# Nanobody mutations at an acidic, partly hydrophobic site on SdhE

This site on the FAD assembly factor SdhE, from a Gammaproteobacteria bacterium, poses a mixed chemical problem. Aspartates and glutamates lie among leucines, aromatic rings and a lysine on a largely helical surface. A binder has to cover the nonpolar patches while leaving the charged groups with either water or a polar partner.

Nothing here has been tested at the bench: both the structures and the effects on binding are computed.

Target sequence: MLFLSIPDLNYYKPTVDSNLYKKAYFLSRRGLQELDLVFTPFVEERFTELNQEDKVSFLELLDNNDVDLMDWIINEKPTPREFNNIVIQVKDYLKHERK

Starting nanobody: QVQLQESGGGLVQAGGSLRLSCAASGFTSTNSPGGWYRQAPGKEREFVAWILHVGWPMYADSVKGRFTISRDNAKNTVYLQMNSLKPEDTAVYYCARLLTTSGYAERYWGQGTQVTVSS

This is the structural model for those sequences.
Amino acid sequence: MLFLSIPDLNYYKPTVDSNLYKKAYFLSRRGLQELDLVFTPFVEERFTELNQEDKVSFLELLDNNDVDLMDWIINEKPTPREFNNIVIQVKDYLKHERK
Amino acid sequence: QVQLQESGGGLVQAGGSLRLSCAASGFTSTNSPGGWYRQAPGKEREFVAWILHVGWPMYADSVKGRFTISRDNAKNTVYLQMNSLKPEDTAVYYCARLLTTSGYAERYWGQGTQVTVSS
Repeated sequence: MLFLSIPDLNYYKPTVDSNLYKKAYFLSRRGLQELDLVFTPFVEERFTELNQEDKVSFLELLDNNDVDLMDWIINEKPTPREFNNIVIQVKDYLKHERK
Repeated sequence: QVQLQESGGGLVQAGGSLRLSCAASGFTSTNSPGGWYRQAPGKEREFVAWILHVGWPMYADSVKGRFTISRDNAKNTVYLQMNSLKPEDTAVYYCARLLTTSGYAERYWGQGTQVTVSS
């Protein structure tokens, strides 16, 4: 009875650089369950709504190693100033959207 | 101790090309992320291009297809090839590099190089 339609991600995001989205999609898949459960839905639900600076900042964040990302996002260790804004946005997403 | 030396700016006619260079010294890694921002008079600094640690380039929409960022790890240098230049590209271009060490991250900036595109 239920009908599901999966939208074409390339079609409905005209203001999003599809290259940046594809990079975020690929880089967000870390192979660590803790990080993947955070980053995968953030990319799918929030990344395209970020302004250009925040998209770049998110990709810069993902360019860090998994130990640092675990520390900042999961283990709640202090976040470097360069990433503080984008890490807050990821954590806010987790609090709001994962309940 | 970290220093970024920019070069390659100048005056060019619309439709022309320039190549910016940003040589880094004092970094512990030659593949650190880096790129370019620009600031036109009376405007806020804006993103232009960035190359990630993994080597992937990123571009602002306004320059995509015209600008190419690259990196020479042996020289610890990041390049911006700017083609099909427009008067709207006129700005001071700033090199930036991101240094990360043991859970620490800090962005370093060059002094800026003027790019002027005449119509």

Numbering is sequential along each chain and follows no antibody scheme. In the starting model, the binder's CDR2 lies across target L20, K23, F26, L27, L59, E60 and D63, while CDR3 reaches target E60, P80, E82 and F83. Each mutant is made from and compared with the baseline, the best design up to that point.

## Y59D+Y104F+R107Y

Binder Y59 in CDR2 has no stable contact, and Y104 in CDR3 only grazes target P80. R107, also in CDR3, forms salt bridges with target E60 and E82 and a backbone hydrogen bond to E82. Under these mutations, predicted binding is far worse.

The mutant cannot be placed reliably on the target. Loss of the salt bridges is the likeliest cause, though the other mutations may contribute.

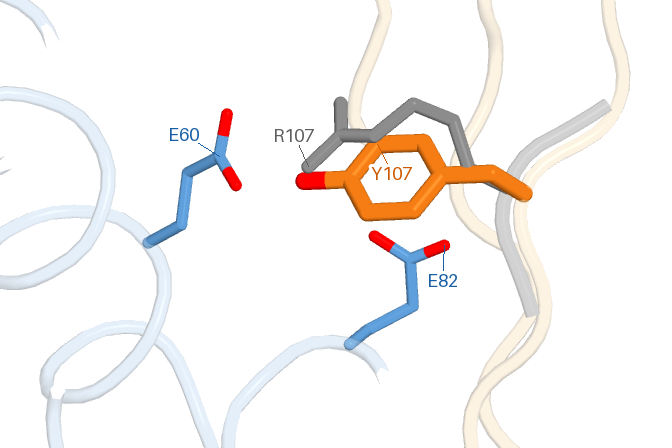
R107Y is overlaid on the earlier pose near target E60 and E82, with the old side chain gray, the new one orange and target residues blue. These views use one predicted model apiece and draw its polar contacts as dashes; a bond that most other predictions lack is treated as absent in the text.

## H53Y+Y59M+A105L

In CDR2, H53 makes a backbone hydrogen bond to target D63, and Y59 has no lasting partner. A105 in CDR3 rests against target P80 and F83. Introduced into this binder, the combination is a large predicted setback.

No dependable binding mode emerges. Leucine may be too bulky for the alanine's place, but its effect is not isolated.

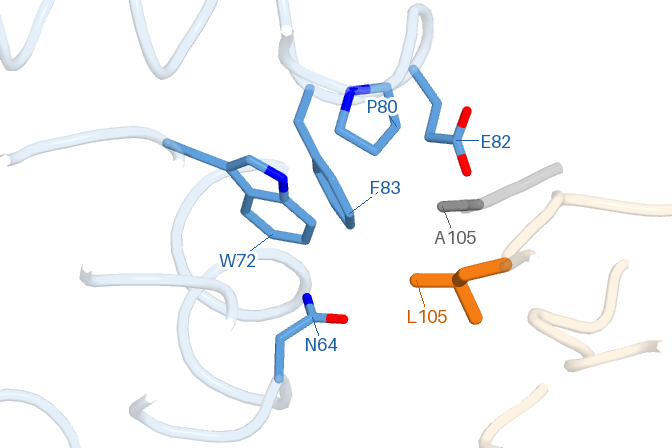
A105L is shown with target N64, W72, P80, E82 and F83.

## L52R+E106R+R107N

L52 in CDR2 lies against target D63. In CDR3, E106 brushes target E82, and R107 pairs with target E60 and E82. In the model, this mutant looks like a far worse binder than the baseline.

Its position on the target is uncertain. It gains net positive charge but loses the arginine that pairs with both glutamates, so the placement of charge may matter more than the total.

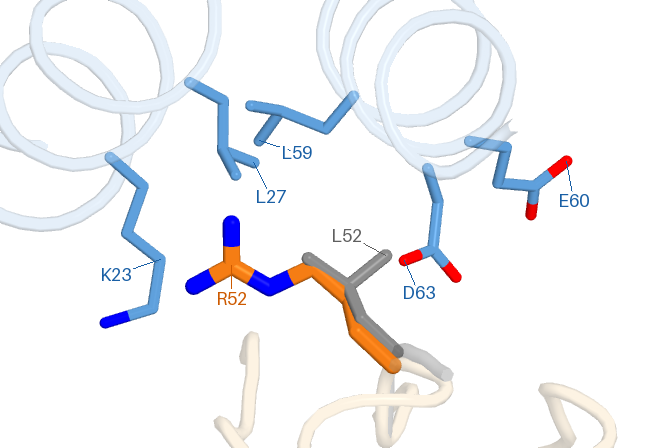
L52R is overlaid on the earlier pose among target K23, L27, L59, E60 and D63.

## A105R

The methyl group of binder A105 meets the rings of target P80 and F83. The A105R mutant is expected to show weaker binding than the baseline.

The complex is too uncertain to assign new contacts. Despite the acidic residues nearby, a long charged side chain probably fits this nonpolar spot poorly.

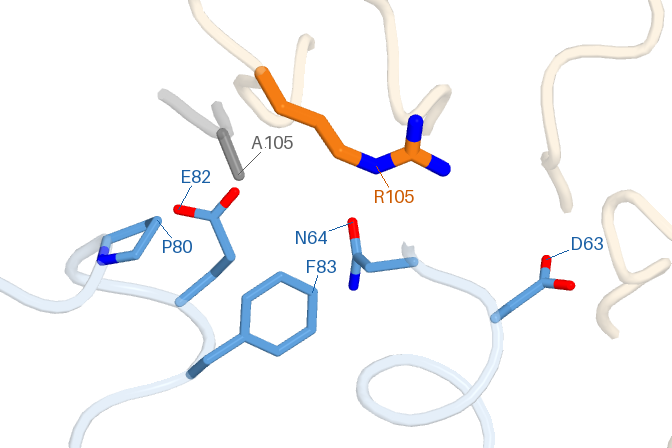
A105R is shown with target D63, N64, P80, E82 and F83.

## H53R

Binder H53 engages target D63 through a backbone hydrogen bond. When H53R is introduced into the baseline, predicted binding improves, and this mutant becomes the new baseline.

R53 keeps the same bond and gains no salt bridge, so the contacts do not explain the improvement. Arginine is more consistently charged than histidine and may benefit from general attraction to the acidic surface.

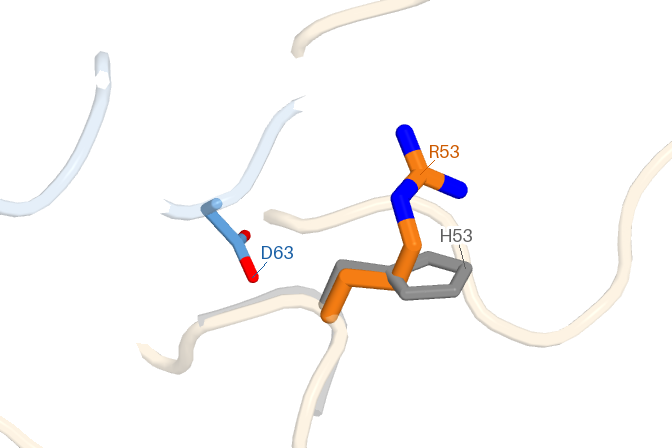
H53R is shown beside target D63.

## W56I

W56 in CDR2 spreads its indole over target K23, F26 and L27. Under W56I, modelled binding is essentially unaffected, and the mutation is not kept.

I56 touches only target K23, and the interface rearranges. Binder W50 loses target E60, while binder L52 and R53 lose their hold on target D63. In exchange, binder P33 meets target E60, and binder Y37 touches and hydrogen-bonds to target E53. These gains and losses may roughly cancel.

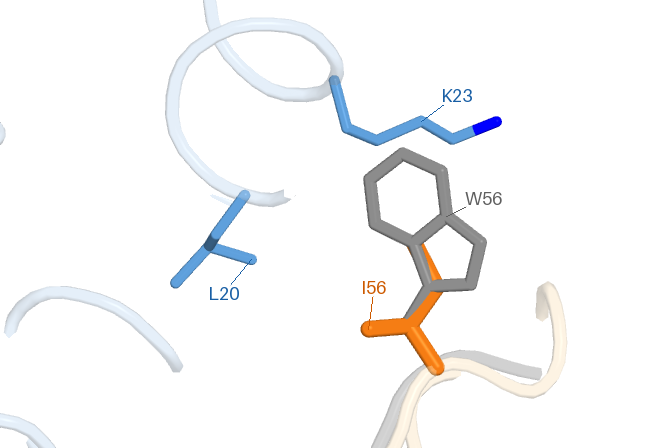
W56I is shown with target L20 and K23, the old binder overlaid on the new pose.

## L98F+S102Y+G103N

All three positions are in CDR3. In the baseline, L98 leans on target E82, S102 skims target D68, and G103 makes a backbone hydrogen bond to that same aspartate. Introduced together, the mutations are a setback for predicted binding.

The model settles on no clear arrangement. Each replacement is larger, so crowding is plausible, as is the loss of a loop shape that depends on glycine.

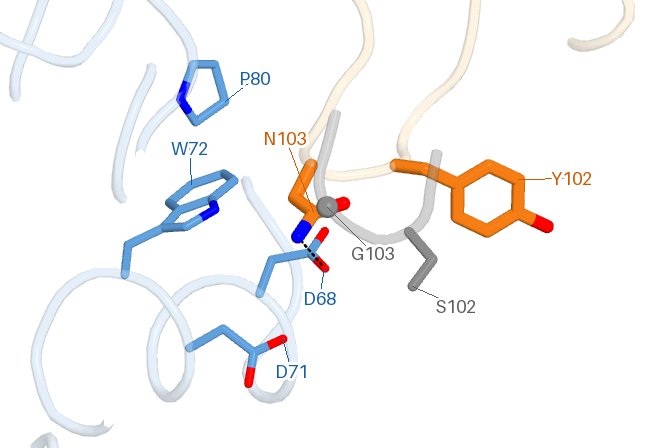
G103N and S102Y are shown with target D68, D71, W72 and P80.

## L52K

Binder L52 sits against target D63, next to the backbone hydrogen bonds that CDR2 makes there. The L52K mutant looks, by prediction, like a far worse binder than the baseline.

Lysine could in principle pair with the aspartate, but no trustworthy complex results. The position probably depends on leucine's shape and nonpolar surface, and partly burying a charge would add a further cost.

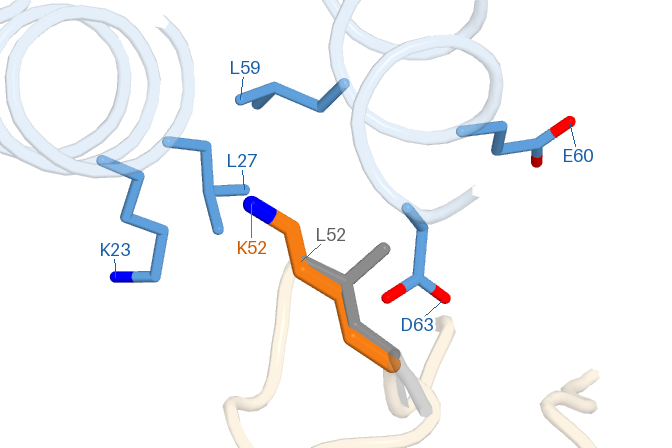
L52K is overlaid on the earlier pose among target K23, L27, L59, E60 and D63.

## L52I+G103F+A105R

Binder L52 contacts target D63, the backbone of G103 bonds to target D68, and A105 touches target P80 and F83. This mutant is expected to bind far more weakly than the baseline.

Its contacts cannot be assigned with confidence. A105R is already unfavorable alone in the starting design, so the result says little about isoleucine at 52 or phenylalanine at 103 individually.

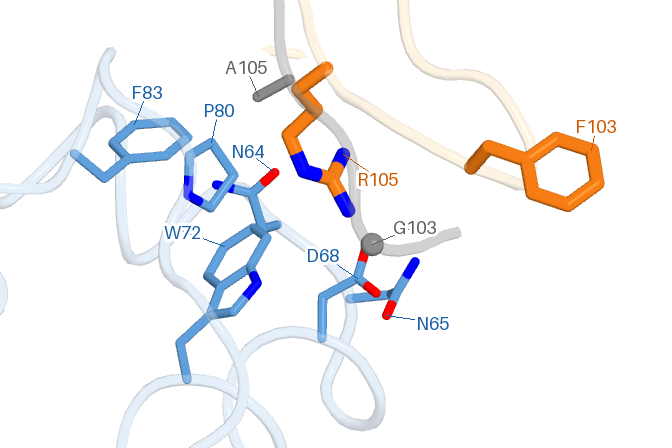
A105R and G103F are overlaid on the earlier pose with target N64, N65, D68, W72, P80 and F83.

## R53M+P57I+G103A

Binder R53 and G103 make backbone hydrogen bonds to target D63 and D68 respectively, while P57 in CDR2 only just reaches target K23. When these mutations enter the baseline, computed binding declines.

M53 keeps its bond, I57 makes a backbone bond to target K23, and binder D61 no longer sits near the like-charged target D17. A103, however, loses the bond to target D68 and merely brushes target P80. That loss, or the missing charge at 53, may outweigh the gains.

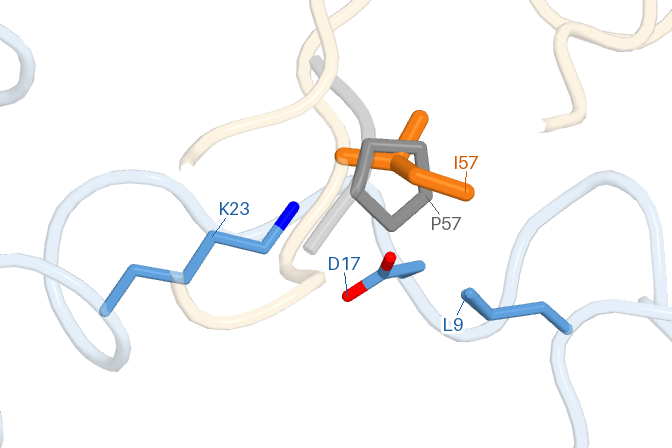
P57I is shown with target L9, D17 and K23, the old binder overlaid on the new pose.

## T100S+S102R+R107E

In CDR3, T100 and S102 make glancing contact with target N64 and D68 respectively, and R107 bridges target E60 and E82. Under this combination, predicted binding is far worse.

No reliable placement is found. Charge reversal at 107 is the main suspect, since it would set a carboxylate between two others.

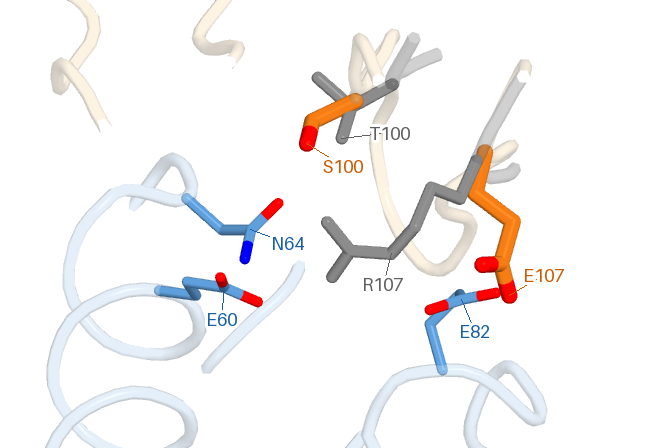
R107E and T100S are overlaid on the earlier pose with target E60, N64 and E82.

## M58W

M58 in CDR2 nestles against target L20 and L59. Introduced into this binder, M58W is a large setback for modelled binding.

The bound arrangement becomes uncertain. Both residues are hydrophobic, which points to size: a rigid indole probably cannot fit where a flexible methionine does.

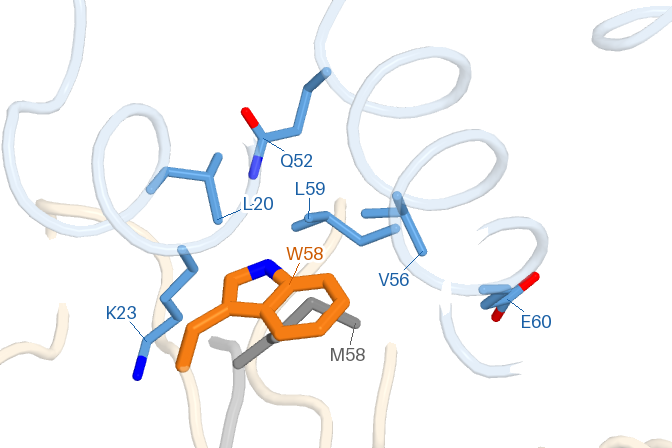
M58W is shown with target L20, K23, Q52, V56, L59 and E60.

## W50E+W56D+R107Y

In CDR2, W50 lies along target E60, and W56 covers target K23, F26 and L27. R107 supplies the salt bridges from CDR3. This mutant looks like a far worse binder than the baseline in the prediction.

It has no well-defined position on the target. Trading aromatic surface for carboxylates while removing an arginine probably both reduces nonpolar contact and adds repulsion from the acidic site.

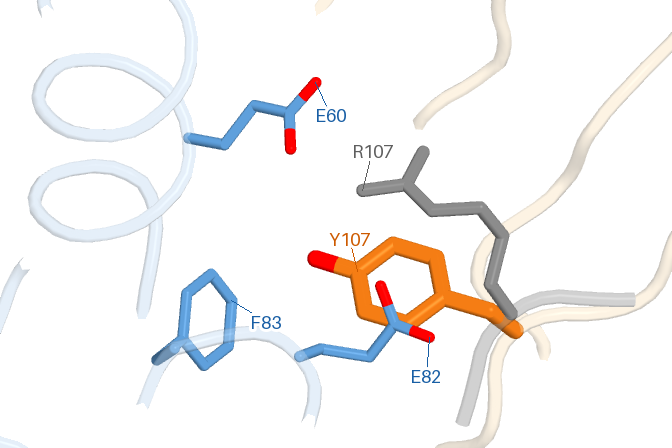
R107Y is overlaid on the earlier pose with target E60, E82 and F83.

## N31I+W56I+M58L

N31 in CDR1 has no consistent contact. Binder W56 covers target K23, F26 and L27, and M58 meets target L20 and L59. This mutant is expected to show far stronger binding than the baseline, and it becomes the new baseline.

I31 still has no steady partner. I56 touches target K23 and L27, L58 keeps target L20 and L59, and binder R53 gains a hydrogen bond to the backbone of target D63. The compact aliphatic pair may let CDR2 seat more closely. W56I alone is neutral, so the gain appears to need M58L, N31I or some combination of the mutations.

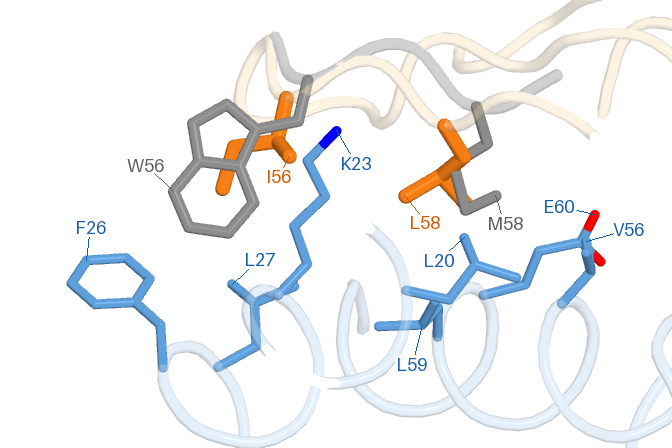
M58L and W56I are shown with target L20, K23, F26, L27, V56, L59 and E60.

## P57L

In this baseline, binder P57 makes a backbone hydrogen bond to target K23. When P57L is introduced, predicted binding holds steady, and the baseline keeps proline.

L57 makes the same bond, as isoleucine does in the earlier triple mutant. The contact runs through the main chain, which probably explains why it survives these swaps.

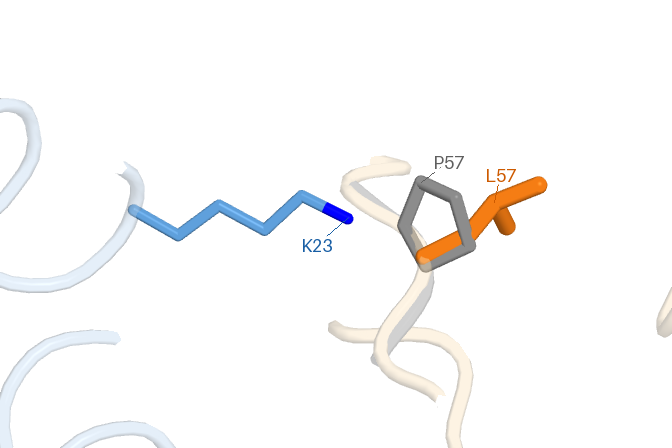
P57L is shown beside target K23.

## A105K

Binder A105 still rests on target P80 and F83. Under A105K, computed binding is worse.

K105 gives up those rings for a hydrogen bond to target N64, and binder G103 loses its bond to target D68. Together with the arginine and leucine mutants, this suggests that larger side chains here disturb the seating of CDR3.

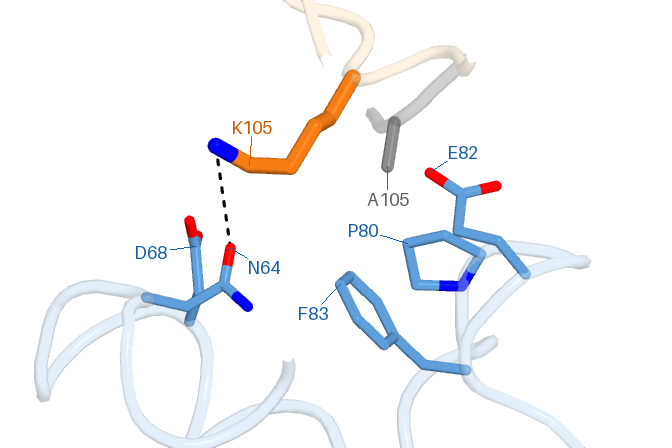
A105K is shown with target N64, D68, P80, E82 and F83.

## R107H

Binder R107 lies against target E82 and forms salt bridges with it and with target E60. Introduced into this binder, R107H is a predicted setback.

H107 hydrogen-bonds to both glutamates, stays against target E82 and adds a backbone bond to it, but the salt bridges are gone. Binder L98 loses target E82 and binder G103 loses target D68, although L58 gains contact with target K23. A shorter, mostly neutral side chain apparently cannot replace arginine's charge and reach.

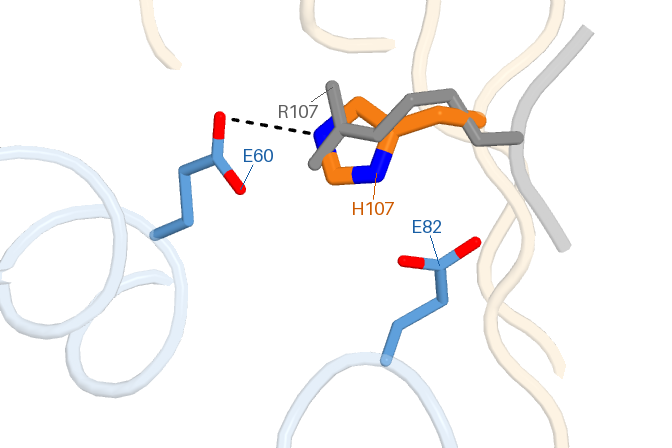
R107H is shown with target E60 and E82.

## N31I+H53R+W56I+M58L

The best design of the series carries these four mutations. It is predicted to bind far better than the start, and its modelled interface is moderately confident.

Final sequence: QVQLQESGGGLVQAGGSLRLSCAASGFTSTISPGGWYRQAPGKEREFVAWILRVGIPLYADSVKGRFTISRDNAKNTVYLQMNSLKPEDTAVYYCARLLTTSGYAERYWGQGTQVTVSS

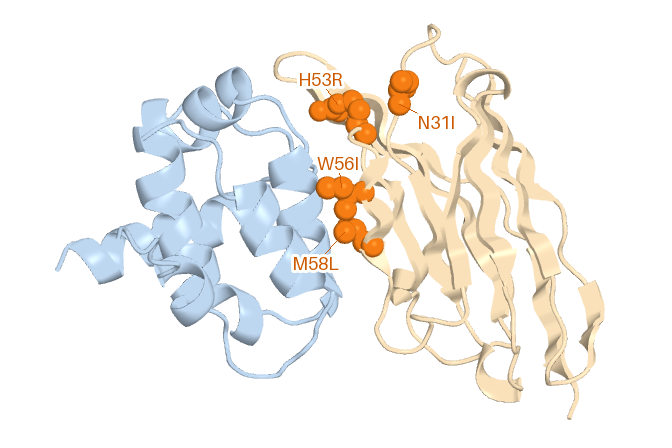
The final complex shows the target in pale blue and the binder in pale orange, with side chains that differ from the start as orange spheres.

## What this target wants from a binder

The predictions favor a CDR2 that combines backbone hydrogen bonds with medium-sized aliphatic side chains. Binder positions 53 and 54 bond to target D63, with arginine preferred over histidine at 53. Position 57 bonds to target K23 and accepts proline or leucine. Binder L52 lies against target D63, while I56 and L58, favored as part of a set with I31, cover target L20, K23, L27 and L59. Binder W50 and the framework residues F47 and D61 also make contact, but none is varied alone.

In CDR3, the predictions favor arginine at 107 to pair with target E60 and E82, and a small residue such as alanine at 105 against target P80 and F83. Glycine at 103, bonded to target D68, and leucine at 98 are worth keeping, though that evidence comes only from combined mutations.

The changes to avoid are lysine at 52, tryptophan at 58, long side chains at 105 and loss of the positive charge at 107. Although the site is acidic, added positive charge is predicted to help only at position 53 among those tried, and to hurt where it replaces a close nonpolar contact.